# Designing a minibinder for a DUF4116 domain-containing protein

The target is a DUF4116 domain-containing protein from a viral metagenome.

Target sequence: MFVKWINHDMCNRKLQLKVGLNTDTIPFNTEGDCVPSGIYYCDAKVVMTWRILDYTHLCTVEIPDDAQTVKFSKKYRSDKIIILDIPVPFEEHKMWSDIDRCKLVVTENGHSLVFVKEQTEEMCKLAVQQNGLTLKYVKHLTEEICKIAVQQNGDAFQYVKNQTDEICKLAVQKK

Starting binder: MSPDEKRVKKDIDLLLKLVKKVKPNKEAIKKLRIDIDLMSGTVPKSLTKEYKKLQKELEKREKEQ

Structure prediction before any mutation:
């Protein structure tokens, strides 16, 4: 799934975008990153890498078969894109209800757990293994998730609701 | 500086302004914490000091809660 950061007005500085086919008016340059030619988008799994304060909405993107595309490590640009939907506030995008996609998003950045609608135990473990303080975003605490979080960072103990002796001992061991 | 580094620098500077202006409001500070934490994996080495300054200012505001 491809997505694009945008606002409700669908204005991307110098290019007014619309639902449906969009073709850039600047001749497409097949070389270089961060050049003015092309319309930029990303895979949903790296959406939070491109979180910027100026854009509050997401739309879903498809790429026409005849599009010219340049791939970078975490983004793409193409001379044309198809916008499939009206942009929504990013927290409301359907990607956050897709369990398999959210696992990829949390794997890429554990702090993304805060936006996931249906958290699985596996996602929560992935998040707290990266940063134990992400325990604050876990909706359904389990003893195992709390242990992993506190082992990663003892300060995560402040977010443990059921403070068993075992978890207390782990928090003291982790400085 | 590369265009991506310039973008991260702009975001750090904007977040620092927002952190300094925010009233003591738990919800507003939590939203800033989320945005600042999310960028930790994308901050280049050249901006580490600026990012740490941003984190320290946010911690100061969080303690005022």
């Amino acid at each position: 799934m491809f997505v694009k950061w945008i606002n409700h007005d669908m204005c991307n500085r110098k290019l007014q975008l619309k639902v449906g086919l969009n073709t850039d008016t600047i001749p497409f340059n097949t070389e270089g990153d961060c050049v003015p030619s092309g319309i930029y988008y990303c895979d949903a799994k790296v959406v939070m890498t491109w979180r910027i304060l100026d854009y509050t909405h997401l739309c879903t993107v498809e790429i026409p078969d005849d599009a010219q595309t340049v791939k970078f490590s975490k983004k793409y640009r193409s001379d044309k894109i198809i916008i499939l939907d009206i942009p929504v506030p990013f927290e409301e995008h359907k990607m956050w209800s897709d369990i398999d996609r959210c696992k990829l998003v949390v794997t890429e950045n554990g702090h993304s757990l805060v936006f996931v609608k249906e958290q699985t135990e596996e996602m929560c473990k992935l998040a707290v293994q990266q940063n134990g303080l992400t325990l604050k975003y876990v909706k359904h605490l389990t003893e195992e998730i709390c242990k992993i979080a506190v082992q990663q960072n003892g300060d995560a103990f402040q977010y443990v609701k059921n403070q068993t002796d075992e978890i207390c001992k782990l928090a003291v061991q982790k400085k | 500086m590369s265009p991506d580094e310039k973008r991260v620098k702009k975001d750090i500077d904007l977040l620092l302004k927002l952190v300094k202006k925010v009233k003591p409001n738990k919800e507003a500070i939590k939203k800033l914490r989320i945005d600042i934490d999310l960028m930790s994996g994308t901050v280049p080495k050249s901006l580490t000091k600026e990012y740490k300054k941003l984190q320290k200012e946010l911690e100061k505001r969080e303690k005022e809660q």

All structures and binding effects here are computed predictions, and only experiments could confirm them.

## Contacts along the two binder helices

The first variant is Arg7Ser/Leu38Lys, and the starting design serves as the reference. Arg7, in binder helix 1, packs against target Ile52 and forms a salt bridge with target Asp54. Leu38, in helix 2, lies against target Met48, His111 and Phe115 and makes a backbone hydrogen bond with Asn109. The pair is expected to reduce affinity, and no reliable bound structure emerges. Serine lacks arginine's reach and charge, while lysine brings a charge to a largely nonpolar patch, so either could be responsible.

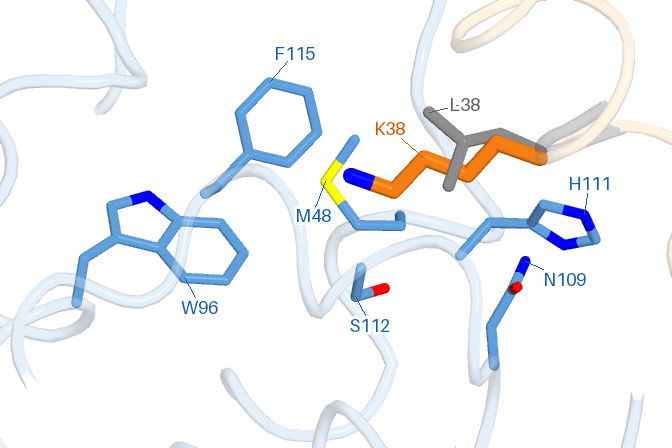
Leu38Lys, laid onto the reference pose near target Met48, His111 and Phe115, with the old side chain gray, the new one orange and target residues blue. These views use one predicted model apiece and draw its polar contacts as dashes; some don't hold up in repeat predictions, and the text doesn't count them.

Lys10Phe replaces a helix 1 lysine that forms a salt bridge with target Asp54. Predicted affinity stays about the same, and the reference stands. The phenylalanine finds no consistent partner, which suggests that this salt bridge contributes little, as is common for charge pairs exposed to water.

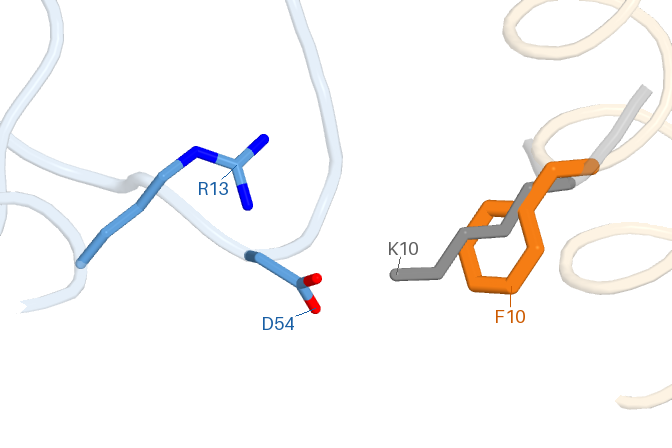
Lys10Phe with target Arg13 and Asp54.

Next door, Asp11Gly removes a side chain that only grazes the target loop at Arg51, Ile52 and Leu53. This is expected to reduce affinity, and the binder's placement becomes uncertain. Such light contacts hardly explain the loss; glycine's flexibility may destabilize helix 1.

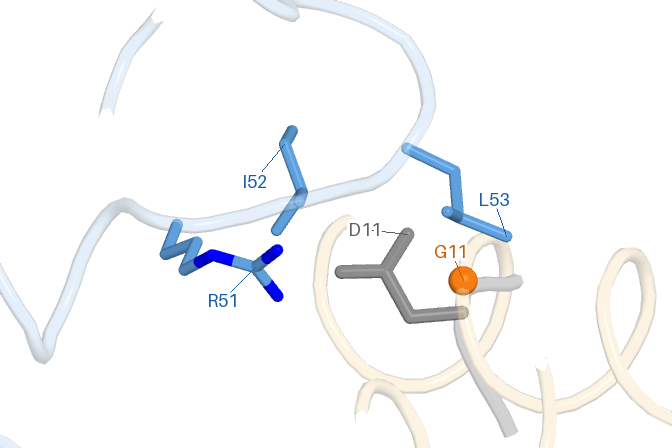
Asp11Gly with target Arg51, Ile52 and Leu53.

Pro3Ile/Leu38Ala changes the proline that rests on target Cys34 and the leucine that sits against target Met48, His111 and Phe115. Lower affinity is expected, again without a dependable pose. Alanine is probably too small to fill the leucine's space, though the substitution at position 3 may contribute.

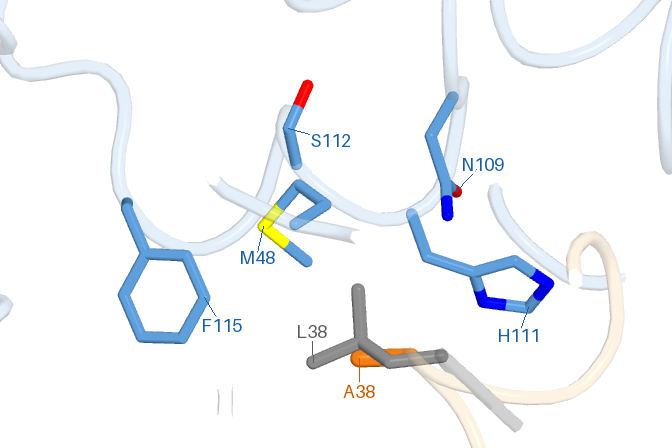
Leu38Ala with target Met48, Asn109, His111 and Phe115.

## The target loop around Arg51

Asp11Asn swaps the carboxylate skimming target Arg51, Ile52 and Leu53 for an amide of similar size. The substitution is expected to enhance affinity, and this variant becomes the reference. Asn11 hydrogen-bonds to the backbone of target Arg51 and packs on Leu53. An amide can donate hydrogen bonds as well as accept them, so it probably suits the loop's backbone better than a charged aspartate, which only accepts.

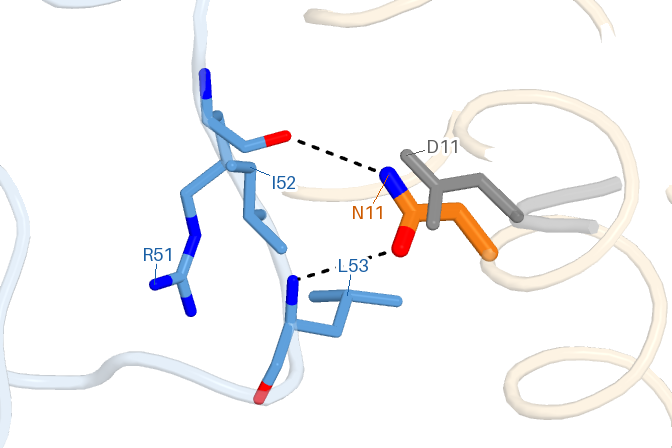
Asp11Asn with target Arg51, Ile52 and Leu53.

Asn11Glu/Asp37Glu alters that asparagine together with a helix 2 aspartate that packs on target His111 and pairs with target Lys136. The variant is expected to reduce affinity greatly, and its binding mode is unresolved. Glu11 restores a negative charge on a longer side chain that cannot donate a hydrogen bond. Glu37 keeps its charge but may fit less well, and the effects cannot be separated.

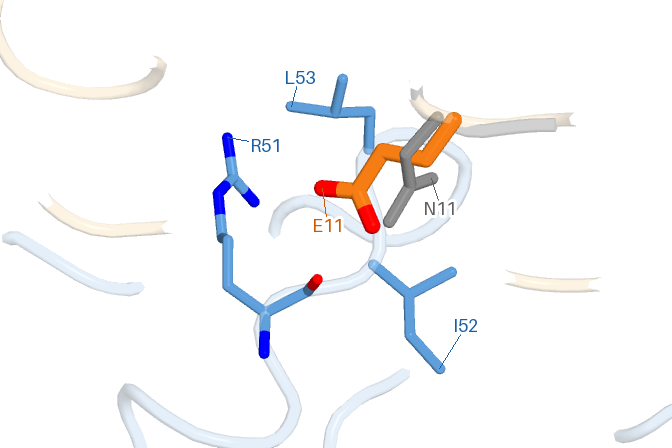
Asn11Glu, laid onto the reference pose beside target Arg51, Ile52 and Leu53.

## The binding face of helix 2

Ser40Pro replaces a serine that just brushes target His111. It is expected to reduce affinity. The proline has no persistent target contact, but the likelier problem lies within the binder: proline lacks a backbone NH and may distort helix 2 beside its contact residues.

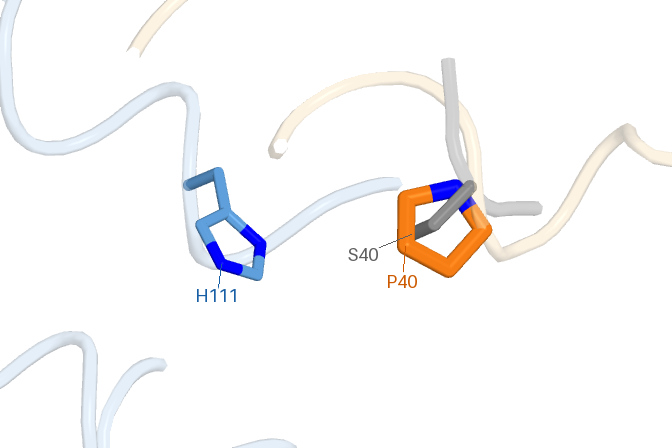
Ser40Pro with target His111.

Pro3Lys/Leu38Val changes the residue against target Cys34 and the one against target Met48, His111 and Phe115. Affinity is expected to be largely unchanged, so neither substitution is kept. Lys3 makes no steady contact, whereas Val38 preserves the leucine's packing partners and the backbone hydrogen bond with Asn109. The Cys34 contact thus appears dispensable, and a slightly smaller branched, nonpolar residue seems adequate at position 38.

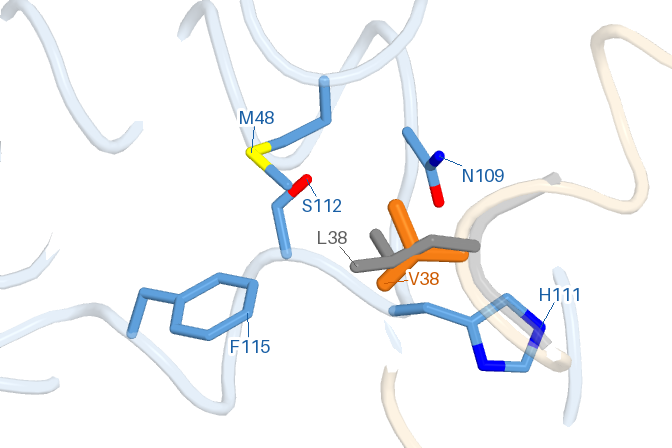
Leu38Val with target Met48, Asn109, His111 and Phe115.

One turn along the helix, Thr42Tyr replaces a threonine that packs on target Thr49. The variant is expected to enhance affinity and takes over as the reference, with Asn11 retained. Tyr42 still touches Thr49 and also reaches target Arg51. A larger side chain plausibly covers more of the target here.

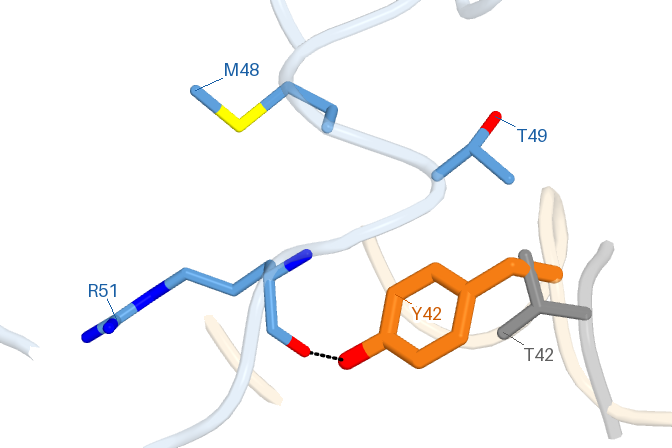
Thr42Tyr with target Met48, Thr49 and Arg51.

Ile34Met exchanges an isoleucine nestled against target Val114, Phe115 and Tyr137. A reduction in affinity is expected. Methionine keeps Val114 and Phe115 but misses Tyr137, and binder Tyr42 loses its contact with target Arg51. This hydrophobic patch seems to prefer a compact, branched shape to a flexible, unbranched one.

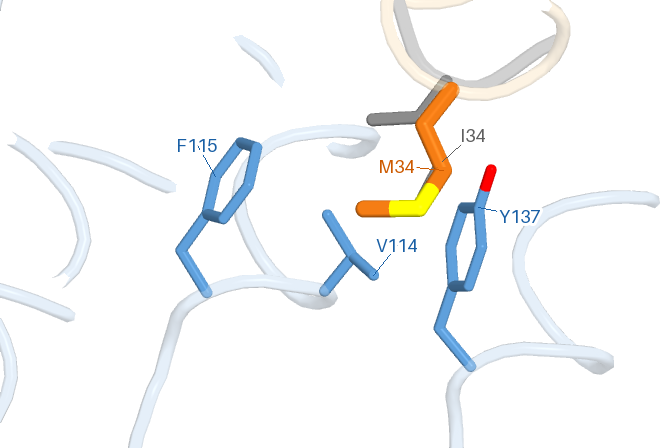
Ile34Met with target Val114, Phe115 and Tyr137.

## Charged residues and the interface rim

Asp4Trp/Arg7Glu changes the early part of helix 1. Asp4 packs on target Trp50, forms a salt bridge with Lys75 and lies near the like-charged Asp33; in this reference, Arg7 packs on target Ile52. Together the substitutions are expected to reduce affinity. Trp4 contacts target Thr49 and Trp50, but Glu7 scarcely reaches Ile52. Binder Asn11 also loses its packing on target Leu53 and a hydrogen bond to that residue's backbone, while Tyr42 loses target Arg51. Either the added bulk or the charge reversal could have shifted the binder.

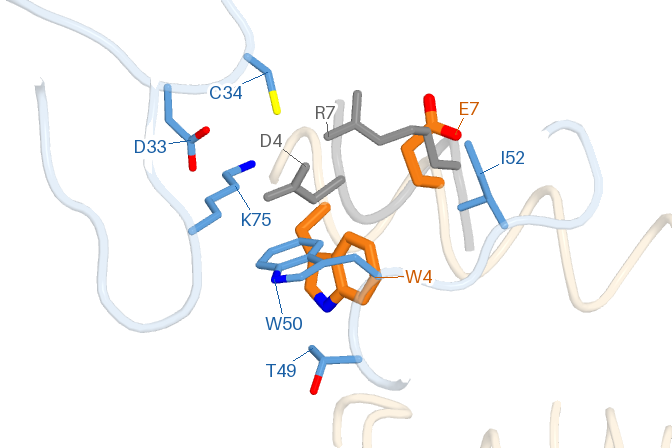
Asp4Trp/Arg7Glu with target Asp33, Thr49, Trp50, Ile52 and Lys75.

Gly41Phe puts a ring on helix 2 where glycine only skims target Asn109. This is expected to reduce affinity. Phe41 packs on target Asn109, His111 and Gln130, but Asn11 no longer packs on target Leu53, nor Tyr42 on target Arg51. The ring may wedge the partners apart, gaining local contact at the expense of the overall fit.

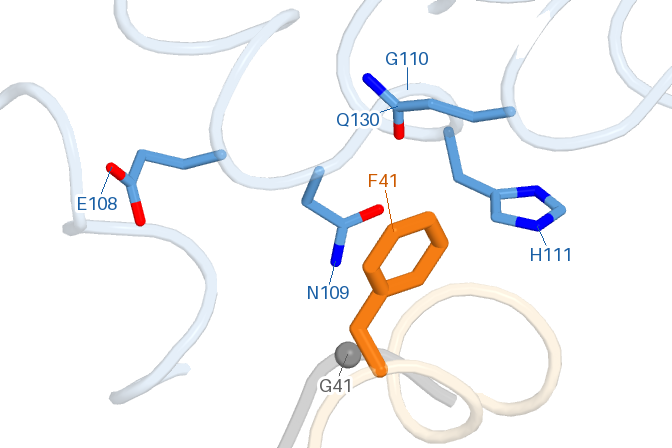
Gly41Phe with target Asn109, His111 and Gln130.

Asp35Thr replaces the helix 2 aspartate that forms a salt bridge with target Arg51. Expected affinity falls. Threonine makes only glancing contact with target Arg51 and Leu53. Elsewhere, Lys10 loses its salt bridge to target Asp54, Asn11 its hydrogen bond to the target Leu53 backbone, and Tyr42 its packing on Arg51. The acidic residue probably holds Arg51 in place and helps align the surrounding contacts.

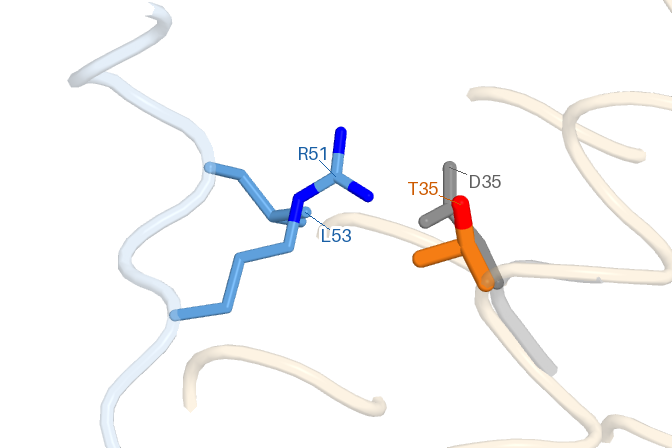
Asp35Thr with target Arg51 and Leu53.

Asp4Arg/Asp35Glu changes the aspartate beside target Asp33, Trp50 and Lys75 as well as the one paired with target Arg51. Little change in affinity is expected, and the reference remains. Arg4 keeps only the Trp50 contact, giving up both a salt bridge and a repulsion, which may cancel. Glu35 maintains the Arg51 salt bridge and packs on target Leu53, suggesting that charge matters more than exact length there.

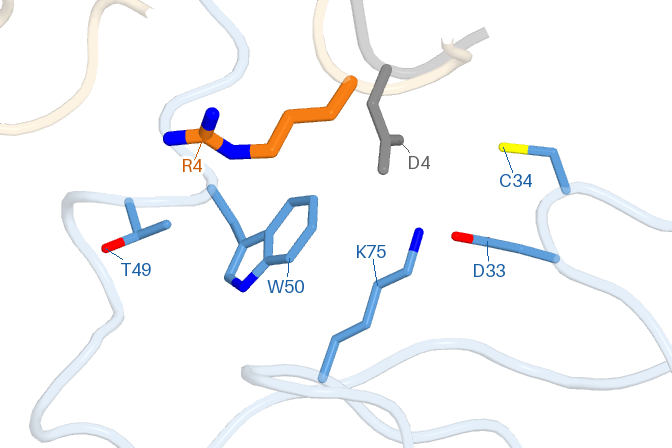
Asp4Arg with target Asp33, Trp50 and Lys75.

## The target surface from Met48 to Asp54

Asn11Leu/Leu38Phe substitutes a residue in each helix. In this reference, Asn11 hydrogen-bonds to the backbone of target Arg51 and Leu53, and Leu38 packs on target Met48, His111 and Phe115. The combination is expected to reduce affinity sharply, leaving no trustworthy model of the complex. A leucine side chain cannot make the amide's hydrogen bonds, and phenylalanine may overfill its site. Either or both could explain the loss.

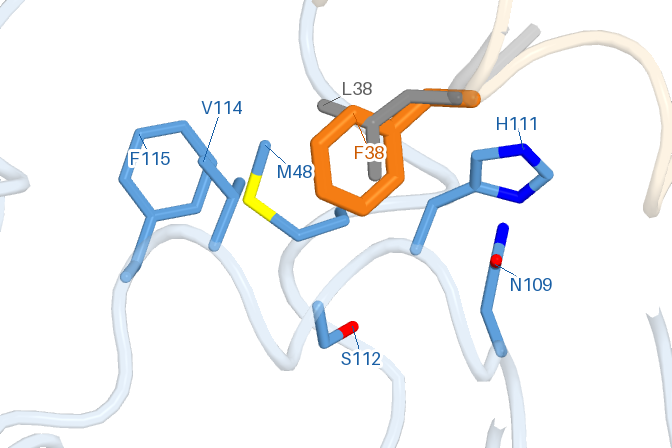
Leu38Phe with target Met48, His111, Val114 and Phe115.

Tyr42Met replaces the ring lying against target Thr49 and Arg51. Affinity is expected to hold roughly steady, and tyrosine stays. Met42 touches only Thr49, and binder Asp4 moves away from target Asp33, Trp50 and Lys75. Neither an aromatic ring nor the Arg51 contact seems essential. Size may be what tyrosine and methionine offer over threonine, although the contacts alone do not show this.

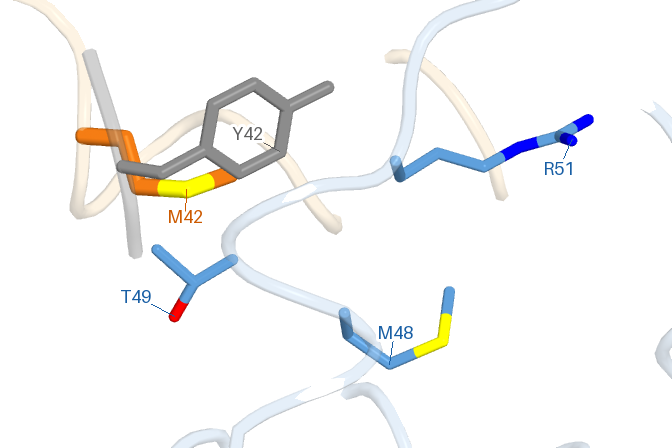
Tyr42Met with target Met48, Thr49 and Arg51.

Lys10Phe/Leu18Arg changes the lysine paired with target Asp54 and a leucine, farther along helix 1, with no steady target contact. This variant is expected to enhance affinity greatly and becomes the reference. Phe10 packs on target Ile52 and Asp54, and Arg18 hydrogen-bonds to the backbone of target Leu53. Binder Tyr42 trades its contact with target Arg51 for a hydrogen bond to Asn109, while Asp4 releases target Trp50 and Lys75.

Arginine's long, hydrogen-bond-donating side chain plausibly extends the grip on the loop. Lys10Phe alone made little difference, but that was before Asn11 and Tyr42 were present and the ring had no steady partner, so the gain cannot be assigned to Arg18 alone.

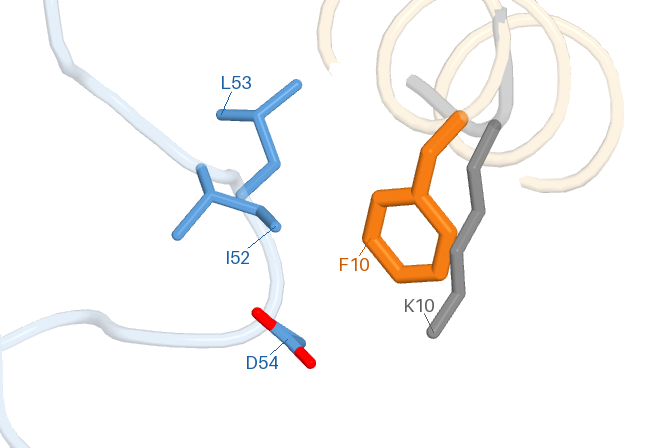
Lys10Phe with target Ile52, Leu53 and Asp54.

Arg7Gly removes a side chain that now packs on target Trp50 and Ile52 and hydrogen-bonds to the backbone of Thr49. A large reduction in affinity is expected, and the binder has no well-defined pose. This single substitution shows that position 7 matters in the model, probably through these contacts, though glycine may also weaken the helix.

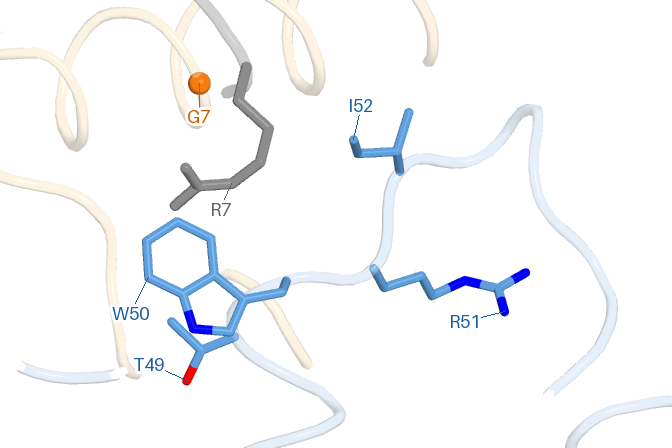
Arg7Gly with target Thr49, Trp50 and Ile52.

## What the predictions favor

The best design carries Lys10Phe/Asp11Asn/Leu18Arg/Thr42Tyr. It has a confidently modelled interface and is expected to bind far more strongly than the starting design.

Final binder: MSPDEKRVKFNIDLLLKRVKKVKPNKEAIKKLRIDIDLMSGYVPKSLTKEYKKLQKELEKREKEQ

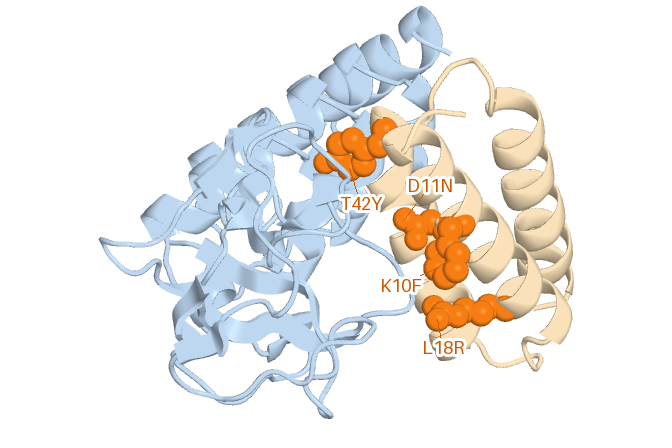
The whole final complex, with the target pale blue, the binder pale orange and the side chains that differ from the start as orange spheres.

Along the target's Thr49–Asp54 stretch, the predictions favor hydrogen bonds to the backbone combined with nonpolar packing. Binder Arg7 and Arg18 supply long donors, and Asn11 a short, neutral amide. Phe10 covers target Ile52, while Leu14 and Leu15, which were never varied, cover target Leu53.

On helix 2, they favor branched, nonpolar side chains against the patch around target Phe115: isoleucine at binder position 34 and leucine or valine at 38. Position 35 needs an acidic partner for target Arg51, and Asp37 supplies one for target Lys136. Position 42 suits a large residue such as tyrosine or methionine. Binder positions 3 and 4 appear to matter less.

The predictions argue against glycine at binder positions 7 and 11, proline at 40, a bulky ring at 41, methionine at 34 and loss of the charge at 35. Serine or glutamate at 7, glutamate or leucine at 11, glutamate at 37, and lysine, alanine or phenylalanine at 38 also warrant caution, although each was tried only alongside another substitution.